# Minibinder Design Against a Hydrogenase Maturation Protease

The target was a hydrogenase maturation protease from the Patescibacteria group.

Target sequence: MKVYIVGNPLVKVDSLPFKLLPKLRKEFPEVRFEEADPTENFIPENDSIIIDTVVGIDHVRLFTDLDEFVPFSSVSAHDYDLGLHLQLLKKLGKIISVSILGIPISIDVSGKKKVMELLHSLFNRSARNPDVSS

Starting binder sequence: MSEEIEREFRRRAEEIKESGGSVGDFKIAIIELVRENPGFTNEDFSRAFEIIEEIIGDPDRLRRELVRYLRRNPEAKREFLEVLRRIN

Predicted structure:
């Protein structure tokens, strides 16, 4: 499983996903976490998760439909429209599916716990194939 | 897309480059190509995009510049997304 951390570390509100990264690596040692800059030819792996700070949401939210994400990404503090970038890549056939785990510009302990719960749920669904004898 | 349509589009894209055209001019060319050819697929769209990237010699540049352009131009973004939704 691949998870990308996206943001601009020069923007204070974008630092939250990067601050979570040490705990995420410890909790999910089998997961490949990578910091990514969408302005530098970023093409995520299919079925990967992108963690991004999203303006305009008040709770941690999972976006599995890019059409729902695009309106939020266009008002971002980032210089780059991640949602439009991903829609273009999908239309060009460079990616098939990706999910965005949206982090509000501020979160408390409850929000951090929700991040962990959502990731645990997502990885458990993809961790086993019932048809495999294991 | 047919070889004839591809040759005509390549010629247009070369003219845009030679005249010093912007990413906005390439966007218009793509939109017009899709509108002129009902039934274009994602593969046809991808091929048109590749033709421009070959001509400008930097495959990442068109994607990045187009995303930035459309972010700054909301009406152009709306039009481009509308066109994208019409193709499979």
């Amino acid at each position: 499983m691949k998870v990308y951390i996206v943001g601009n570390p020069l923007v204070k509100v974008d630092s939250l996903p990067f601050k979570l990264l040490p705990k995420l690596r410890k909790e999910f040692p089998e997961v490949r976490f990578e910091e990514a800059d969408p302005t530098e030819n970023f093409i995520p792996e299919n079925d990967s998760i992108i963690i991004d700070t999203v303006v305009g949401i008040d709770h941690v939210r999972l976006f599995t439909d890019l059409d729902e994400f695009v309106p939020f990404s266009s008002v971002s503090a980032h210089d780059y429209d991640l949602g439009l970038h991903l829609q273009l890549l999908k239309k060009l056939g460079k990616i098939i599916s990706v999910s965005i785990l949206g982090i509000p510009i501020s979160i408390d302990v409850s929000g951090k716990k929700k991040v962990m719960e959502l990731l645990h749920s997502l990885f458990n669904r993809s961790a086993r194939n019932p048809d495999v004898s294991s | 897309m047919s070889e004839e349509i591809e040759r005509e589009f390549r010629r247009r894209a070369e003219e845009i480059k030679e005249s010093g055209g912007s990413v906005g001019d390439f966007k218009i060319a793509i939109i017009e190509l899709v509108r002129e050819n009902p039934g274009f697929t994602n593969e046809d769209f991808s091929r048109a995009f590749e033709i421009i990237e070959e001509i400008i010699g930097d495959p990442d540049r068109l994607r990045r510049e187009l995303v930035r352009y459309l972010r700054r131009n909301p009406e152009a973004k709306r039009e481009f997304l509308e066109v994208l939704r019409r193709i499979n």

All structures and binding effects described here were predicted by computer, not measured in the laboratory.

## p.Phe45Ala + p.Lys77Asp

The candidate p.Phe45Ala + p.Lys77Asp ranked far lower than the starting design, which remained the baseline. It had no reliably predicted pose. Binder Phe45, in helix 3, had rested against target Leu88, Lys91 and Leu92, while Lys77, in helix 5, had formed a salt bridge with target Asp81. Alanine removed most of a hydrophobic side chain, and aspartate put like charges together. Either could have caused the drop.

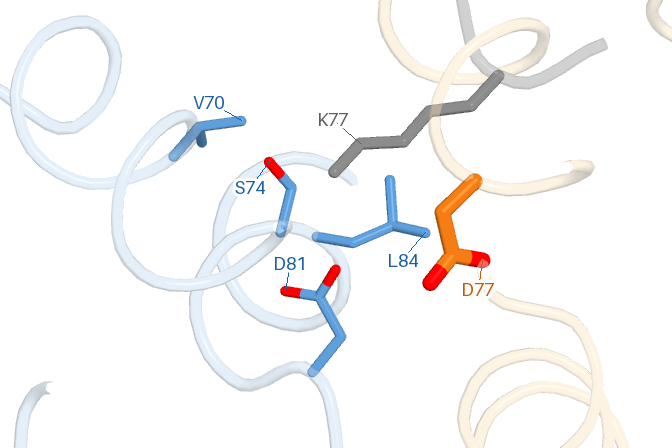
The p.Lys77Asp site near target Val70, Ser74, Asp81 and Leu84, with the old side chain gray, the new one orange and target residues blue. Throughout, dashed lines are the polar contacts of just the one model drawn; the discussion ignores those that don't recur across predictions.

## p.Ser46Glu + p.Asp60Asn + p.Ile87Gln

Together, p.Ser46Glu + p.Asp60Asn + p.Ile87Gln were expected to hurt binding and were dropped. In helix 3, binder Glu46 pressed against target Leu92, which serine had only grazed, placing a charge beside a nonpolar group. Asn60, in helix 4, still touched target Asn41 but lacked the aspartate's hydrogen bond. Gln87, in helix 5, stayed against target Lys91 without the earlier backbone hydrogen bond.

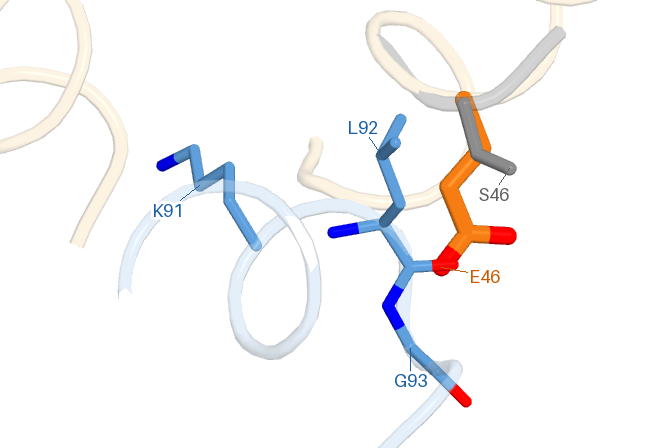
The p.Ser46Glu replacement with target Lys91, Leu92 and Gly93.

## p.Asn42Arg + p.Asp60Met

The pair p.Asn42Arg + p.Asp60Met ranked higher and became the baseline. Binder Arg42, in helix 3, lay against target Lys91, which asparagine had hardly reached. Met60 kept contact with target Asn41 without a hydrogen bond, so that bond was evidently dispensable. Elsewhere, binder Leu81 met target Leu84, binder Ile87 stopped packing against target Lys91, and binder Arg63 came near the similarly charged target Lys94. The longer side chains may have covered more surface, although neither was tested alone.

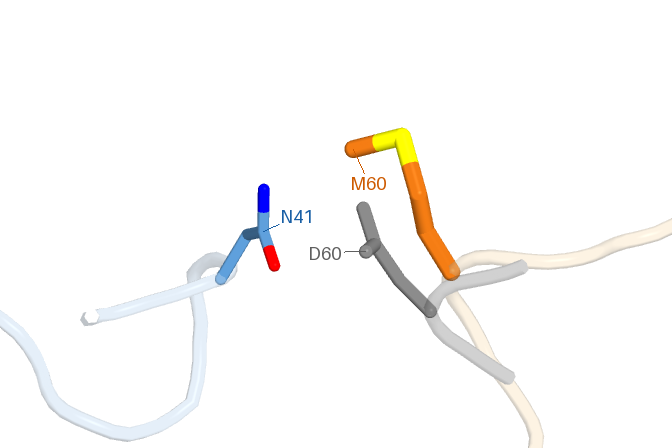
The p.Asp60Met replacement beside target Asn41.

## p.Leu70Phe + p.Lys77Met + p.Phe80Leu

With p.Leu70Phe + p.Lys77Met + p.Phe80Leu, the candidate fell far below the baseline and was discarded. The complex could not be modelled with confidence. Binder Leu70 (helix 4) had covered target Leu84, and Phe80 (helix 5) had covered target Leu88. Both stayed hydrophobic but changed size and shape, possibly spoiling the fit, while neutral Met77 could not form the salt bridge to target Asp81.

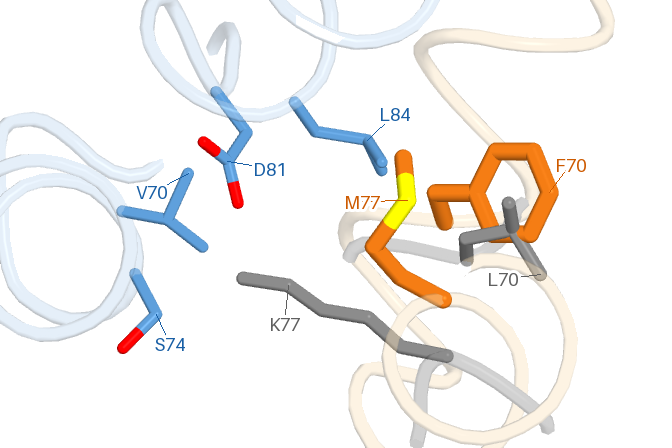
The p.Lys77Met and p.Leu70Phe replacements, laid onto the baseline pose, with target Val70, Ser74, Asp81 and Leu84.

## p.Ile16Leu + p.Thr41Ser

The candidate p.Ile16Leu + p.Thr41Ser ranked about level with the baseline and was not kept. Binder position 16, in helix 1, and position 41, in a loop, made no lasting target contact before or after. Conservative replacements there had little interface chemistry to alter.

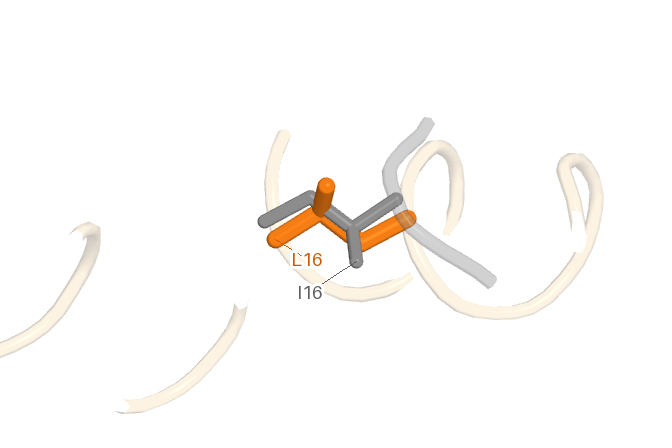
The p.Ile16Leu site, with no target residue near enough to draw.

## p.Ser46Leu + p.Leu66Met

Predicted binding was badly hurt by p.Ser46Leu + p.Leu66Met, so the baseline stood. Binder Leu46 packed against target Leu92, seemingly a good hydrophobic match, while Met66, in helix 4, lost the leucine's light contact with target Leu88. These small differences did not account for so large a drop, though crowding at position 46 was one possibility.

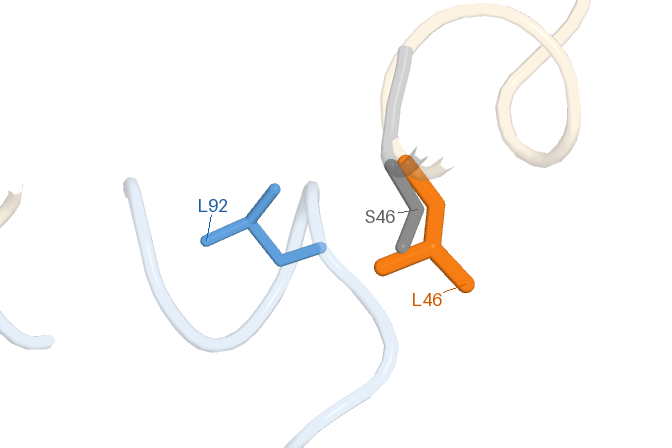
The p.Ser46Leu replacement next to target Leu92.

## p.Arg63Lys + p.Leu84Phe

The replacements p.Arg63Lys + p.Leu84Phe ranked much lower and were rejected. No dependable pose emerged. Binder Arg63, in helix 4, had hydrogen-bonded to target Asn41 and lain against target Leu88 and Leu89; lysine changed the shape but kept the positive charge near target Lys94. Binder Leu84, in helix 5, had packed against target Lys91 and bonded to it through its own backbone. A bulky ring may have disturbed that close approach.

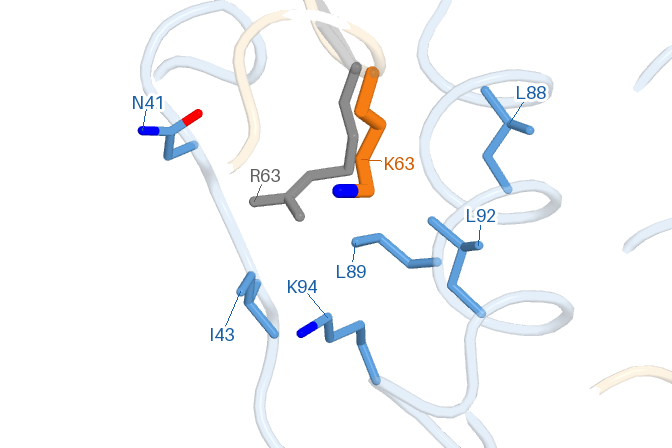
The p.Arg63Lys site among target Asn41, Ile43, Leu88, Leu89, Leu92 and Lys94.

## p.Glu18Arg + p.Arg63Ile + p.Glu82Arg

The combination p.Glu18Arg + p.Arg63Ile + p.Glu82Arg was expected to help and was adopted as the baseline. Binder Ile63 gave up the arginine's contacts, including the hydrogen bond to target Asn41, and settled against target Leu92 and Lys94. Binder Met60 gained target Ile43, while binder Phe49 and Leu81 lost their packing on target Leu88 and Leu84, respectively.

Exchanging charge repulsion for hydrophobic contact was a plausible explanation. However, binder positions 18 (helix 1) and 82 (helix 5), though never steadily touching the target, both reversed charge and could have contributed.

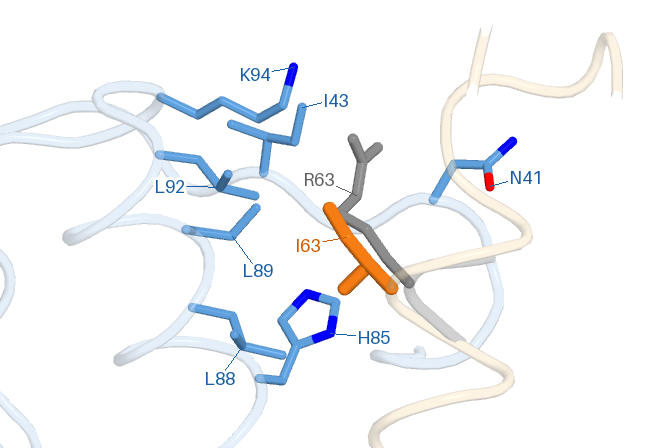
The p.Arg63Ile replacement among target Asn41, Ile43, His85, Leu88, Leu89, Leu92 and Lys94.

## p.Ser46Phe + p.Asn88Lys

A far lower ranking followed p.Ser46Phe + p.Asn88Lys, and neither was retained. In this baseline, binder Ser46 both touched target Leu92 and hydrogen-bonded to its backbone. Phenylalanine kept the contact but had no hydroxyl for the bond, and may have been too large. In the binder's terminal loop, Lys88 lost the asparagine's faint contact with target Lys91, perhaps through charge repulsion.

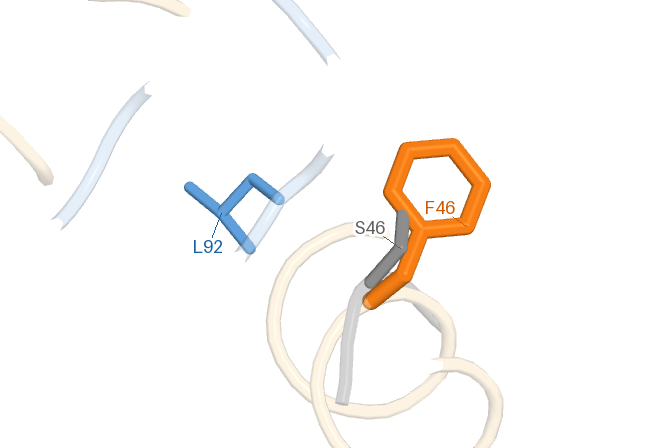
The p.Ser46Phe replacement beside target Leu92.

## p.Arg68Ala + p.Phe80Val + p.Leu84Lys

The candidate p.Arg68Ala + p.Phe80Val + p.Leu84Lys ranked far beneath the baseline and was set aside. Its placement on the target was uncertain. Binder Arg68, in helix 4, had leaned on target Tyr80, and binder Phe80 on target Leu88; both replacements offered much less surface. Binder Lys84 also introduced a positive charge where leucine had met target Lys91.

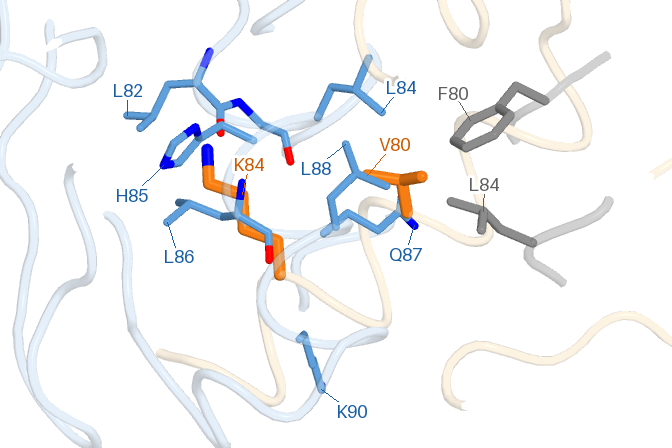
The p.Leu84Lys and p.Phe80Val replacements, superimposed on the baseline pose, with target residues including Leu84, Gln87, Leu88 and Lys90.

## p.Arg64Gln + p.Arg68His + p.Lys77Gln

Combining p.Arg64Gln + p.Arg68His + p.Lys77Gln was expected to hurt greatly, leaving the baseline in place. Binder Gln64, in helix 4, kept contact with target Thr39 but lost the hydrogen bond to target Asn41. His68 still met target Tyr80. Gln77 merely brushed target Ser74, Asp81 and Leu84, with no salt bridge. The missing polar interactions were the likeliest causes.

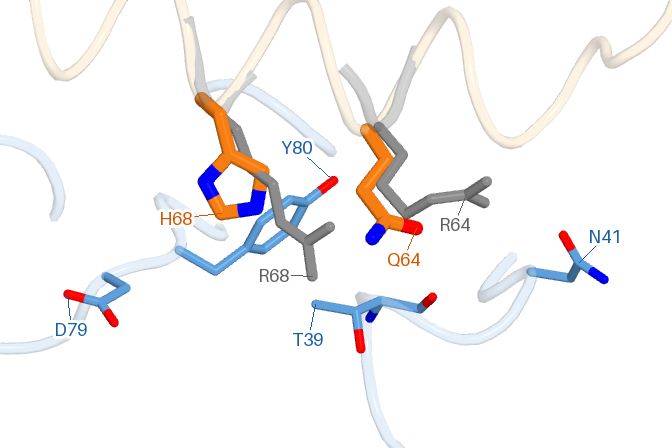
The p.Arg64Gln and p.Arg68His replacements with target Thr39, Asn41, Asp79 and Tyr80.

## p.Phe45Met + p.Arg68Gln + p.Arg71His

The ranking scarcely moved with p.Phe45Met + p.Arg68Gln + p.Arg71His, which were not carried forward. Binder Met45 held target Leu92 but lost Leu88 and Lys91, and Gln68 stayed against target Tyr80. Binder Arg71, in helix 4, had hydrogen-bonded to the backbone of target Ser73, Ser76, His78 and Asp79, whereas the shorter histidine only skimmed that region. Binder Ser46 also lost its bond to target Leu92. The contacts did not explain why these losses cost so little.

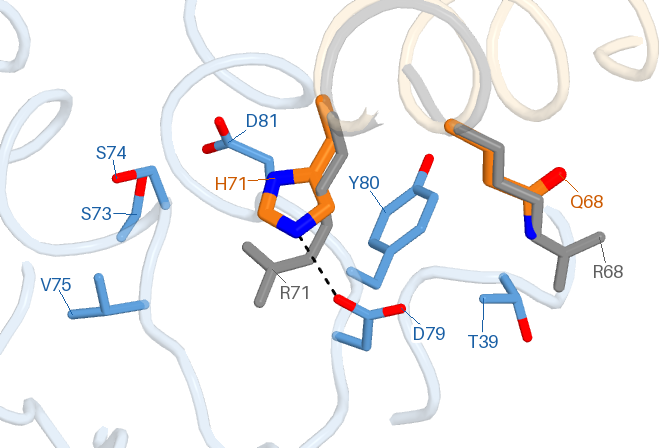
The p.Arg71His and p.Arg68Gln replacements near target residues including Ser73, Ser74, Asp79, Tyr80 and Asp81.

## p.Phe49Tyr + p.Lys77Leu + p.Asn88Asp

The set p.Phe49Tyr + p.Lys77Leu + p.Asn88Asp ranked much lower and was abandoned. Binder Tyr49, in helix 3, kept the phenylalanine's contact with target Leu92, while Asp88 made no stable contact. Leu77 traded the salt bridge for packing against target Leu84. Binder Arg71 picked up target Ser74 and a salt bridge to target Asp81, but this did not rescue the candidate.

Aspartate, methionine, glutamine and leucine at binder position 77 had all accompanied large drops, suggesting that the lysine mattered. Likewise, position 88 had fared poorly with either charge, so repulsion alone was not a sufficient explanation there.

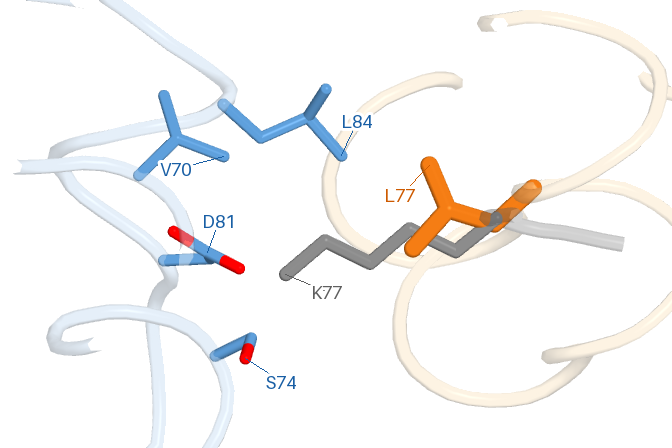
The p.Lys77Leu replacement with target Val70, Ser74, Asp81 and Leu84.

## p.Arg42Ala + p.Leu81Phe

Neither help nor harm was expected from p.Arg42Ala + p.Leu81Phe, and the baseline was unchanged. Binder Ala42 had little contact with target Lys91, while Phe81 packed against target Leu84 and Gln87, which leucine had only grazed. The loss and gain may have cancelled, or both may have been minor.

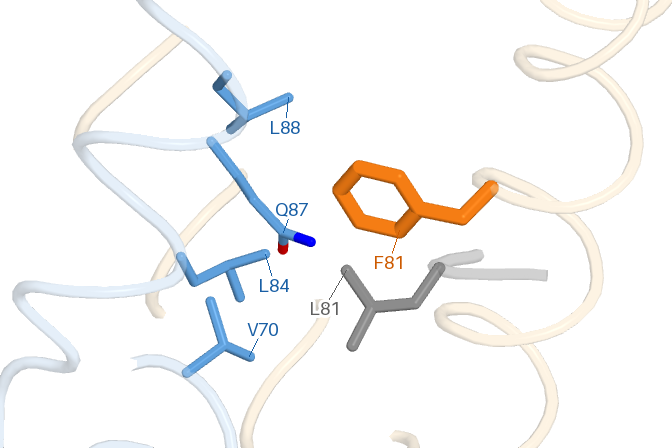
The p.Leu81Phe replacement near target Val70, Leu84, Gln87 and Leu88.

## p.Glu50Arg + p.Pro59Leu

The candidate p.Glu50Arg + p.Pro59Leu ranked higher and took over as the baseline. Binder position 50, in helix 3, remained without steady target contact, and Leu59, in helix 4, just reached target Lys94. The larger changes came elsewhere. Binder Arg42 hydrogen-bonded to the backbone of target Lys90 and Lys91, and binder Arg64 gained target Tyr80. Meanwhile, binder Ser46 lost its bond to target Leu92, and binder Ile63 stopped packing on target Lys94.

The benefit therefore seemed indirect. Removing a rigid proline or reversing a charge could have adjusted how the helices sat.

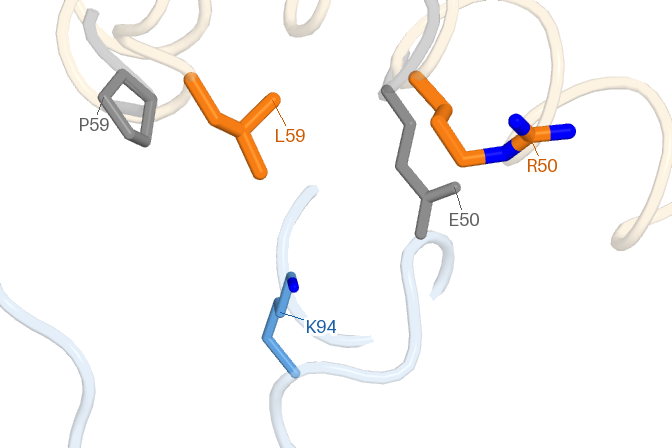
The p.Pro59Leu and p.Glu50Arg replacements, shown with target Lys94.

## p.Glu8Ser + p.Ile16Leu

Predicted binding was essentially unchanged by p.Glu8Ser + p.Ile16Leu, so they were left out. Both sat in binder helix 1, without lasting target contact in either form. Binder Arg85 lost its contact with target Asp67, at no evident cost.

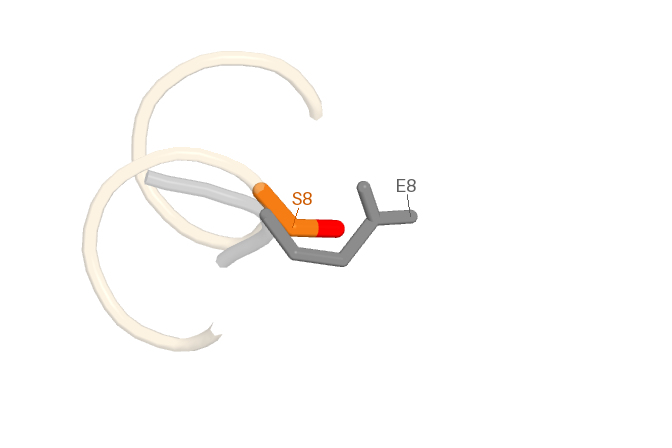
The p.Glu8Ser site, with no target residue within drawing range.

## p.Arg42Ser + p.Leu66Ile

The pair p.Arg42Ser + p.Leu66Ile roughly tied with the baseline and was not adopted. Binder Ser42 kept a hydrogen bond to the backbone of target Lys91, though not Lys90, and Ile66 covered target Leu88 as leucine had. Together with the earlier alanine result, this suggested that arginine was not essential at position 42.

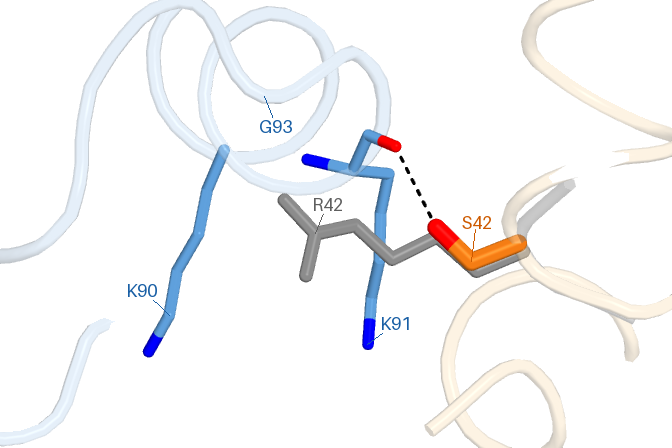
The p.Arg42Ser replacement with target Lys90, Lys91 and Gly93.

## p.Ser46Ala + p.Ile55Leu

With p.Ser46Ala + p.Ile55Leu, the candidate ranked lower and was dropped. Binder Ala46 lightly touched target Leu92 but no longer Lys91, and position 55, in helix 3, had no steady contact either way. Binder Arg42 lost its bonds to the target backbone, and binder Arg64 lost its bond to target Asn41.

Since alanine is small, crowding could not explain every setback involving position 46. Serine's combination of small size and polarity may have suited the site, though a partner replacement always clouded the comparison.

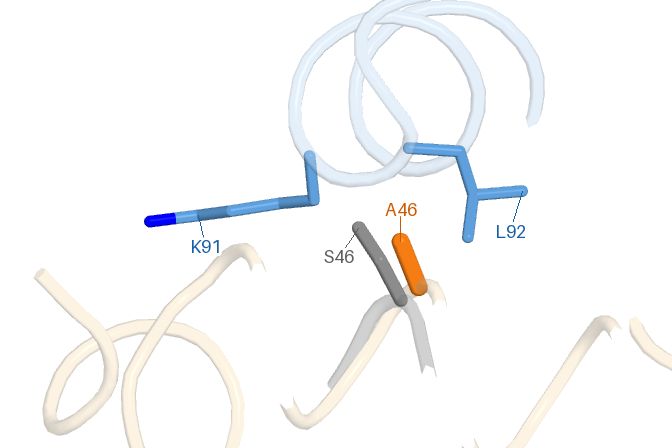
The p.Ser46Ala replacement near target Lys91 and Leu92.

## p.Leu66Glu + p.Phe80Trp + p.Leu84Val

Severe harm to binding was expected from p.Leu66Glu + p.Phe80Trp + p.Leu84Val, and the baseline held. The prediction gave no trustworthy pose. Binder Leu66 and Phe80 had both packed against target Leu88; one became charged and the other bulkier. Valine shortened binder position 84, which had met target Lys91. Any of these could have disrupted a snug fit.

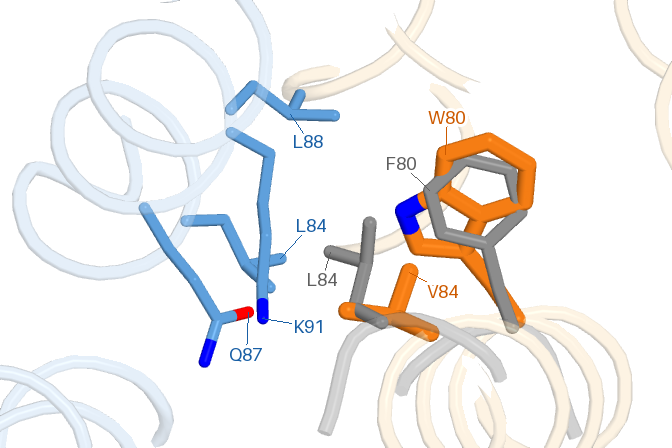
The p.Leu84Val and p.Phe80Trp sites with target Leu84, Gln87, Leu88 and Lys91.

## The final design and the target's preferences

The best design carried p.Glu18Arg + p.Asn42Arg + p.Glu50Arg + p.Pro59Leu + p.Asp60Met + p.Arg63Ile + p.Glu82Arg. It ranked far higher than the start, with a confidently predicted interface.

Final binder sequence: MSEEIEREFRRRAEEIKRSGGSVGDFKIAIIELVRENPGFTREDFSRAFRIIEEIIGDLMRLIRELVRYLRRNPEAKREFLRVLRRIN

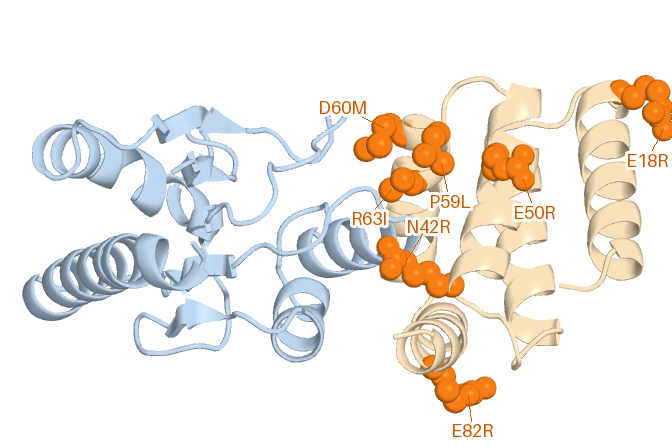
The final complex, with the target pale blue, the binder pale orange and side chains differing from the start as orange spheres.

The predictions favored hydrophobic cover for the target's helical leucines. Binder Leu70 met target Leu84; binder Phe45, Leu66 and Phe80 met target Leu88; and binder Phe45, Phe49 and Ile63 met target Leu92. Binder Met60 extended this cover to target Ile43 and Leu89, and binder Val67 sat against target Tyr80, Asp81, Leu84 and His85. Shape appeared to matter, because every candidate altering binder Phe80 or the binder's Leu84, which held target Lys91, lost a reliable pose.

Among polar residues, the predictions favored binder Lys77 opposite target Asp81, a small serine at binder position 46 and, less certainly, binder Arg64 beside target Thr39 and Asn41. Binder positions 42, 68 and 71 tolerated some replacements despite their contacts.

The changes to avoid were removing the charge at binder position 77, reshaping positions 80 and 84, and replacing Ser46, especially with a large hydrophobic residue. A nonpolar side chain also appeared preferable to a positive one at binder position 63, near target Lys94. Because replacements always came in groups, each of these preferences remained an inference.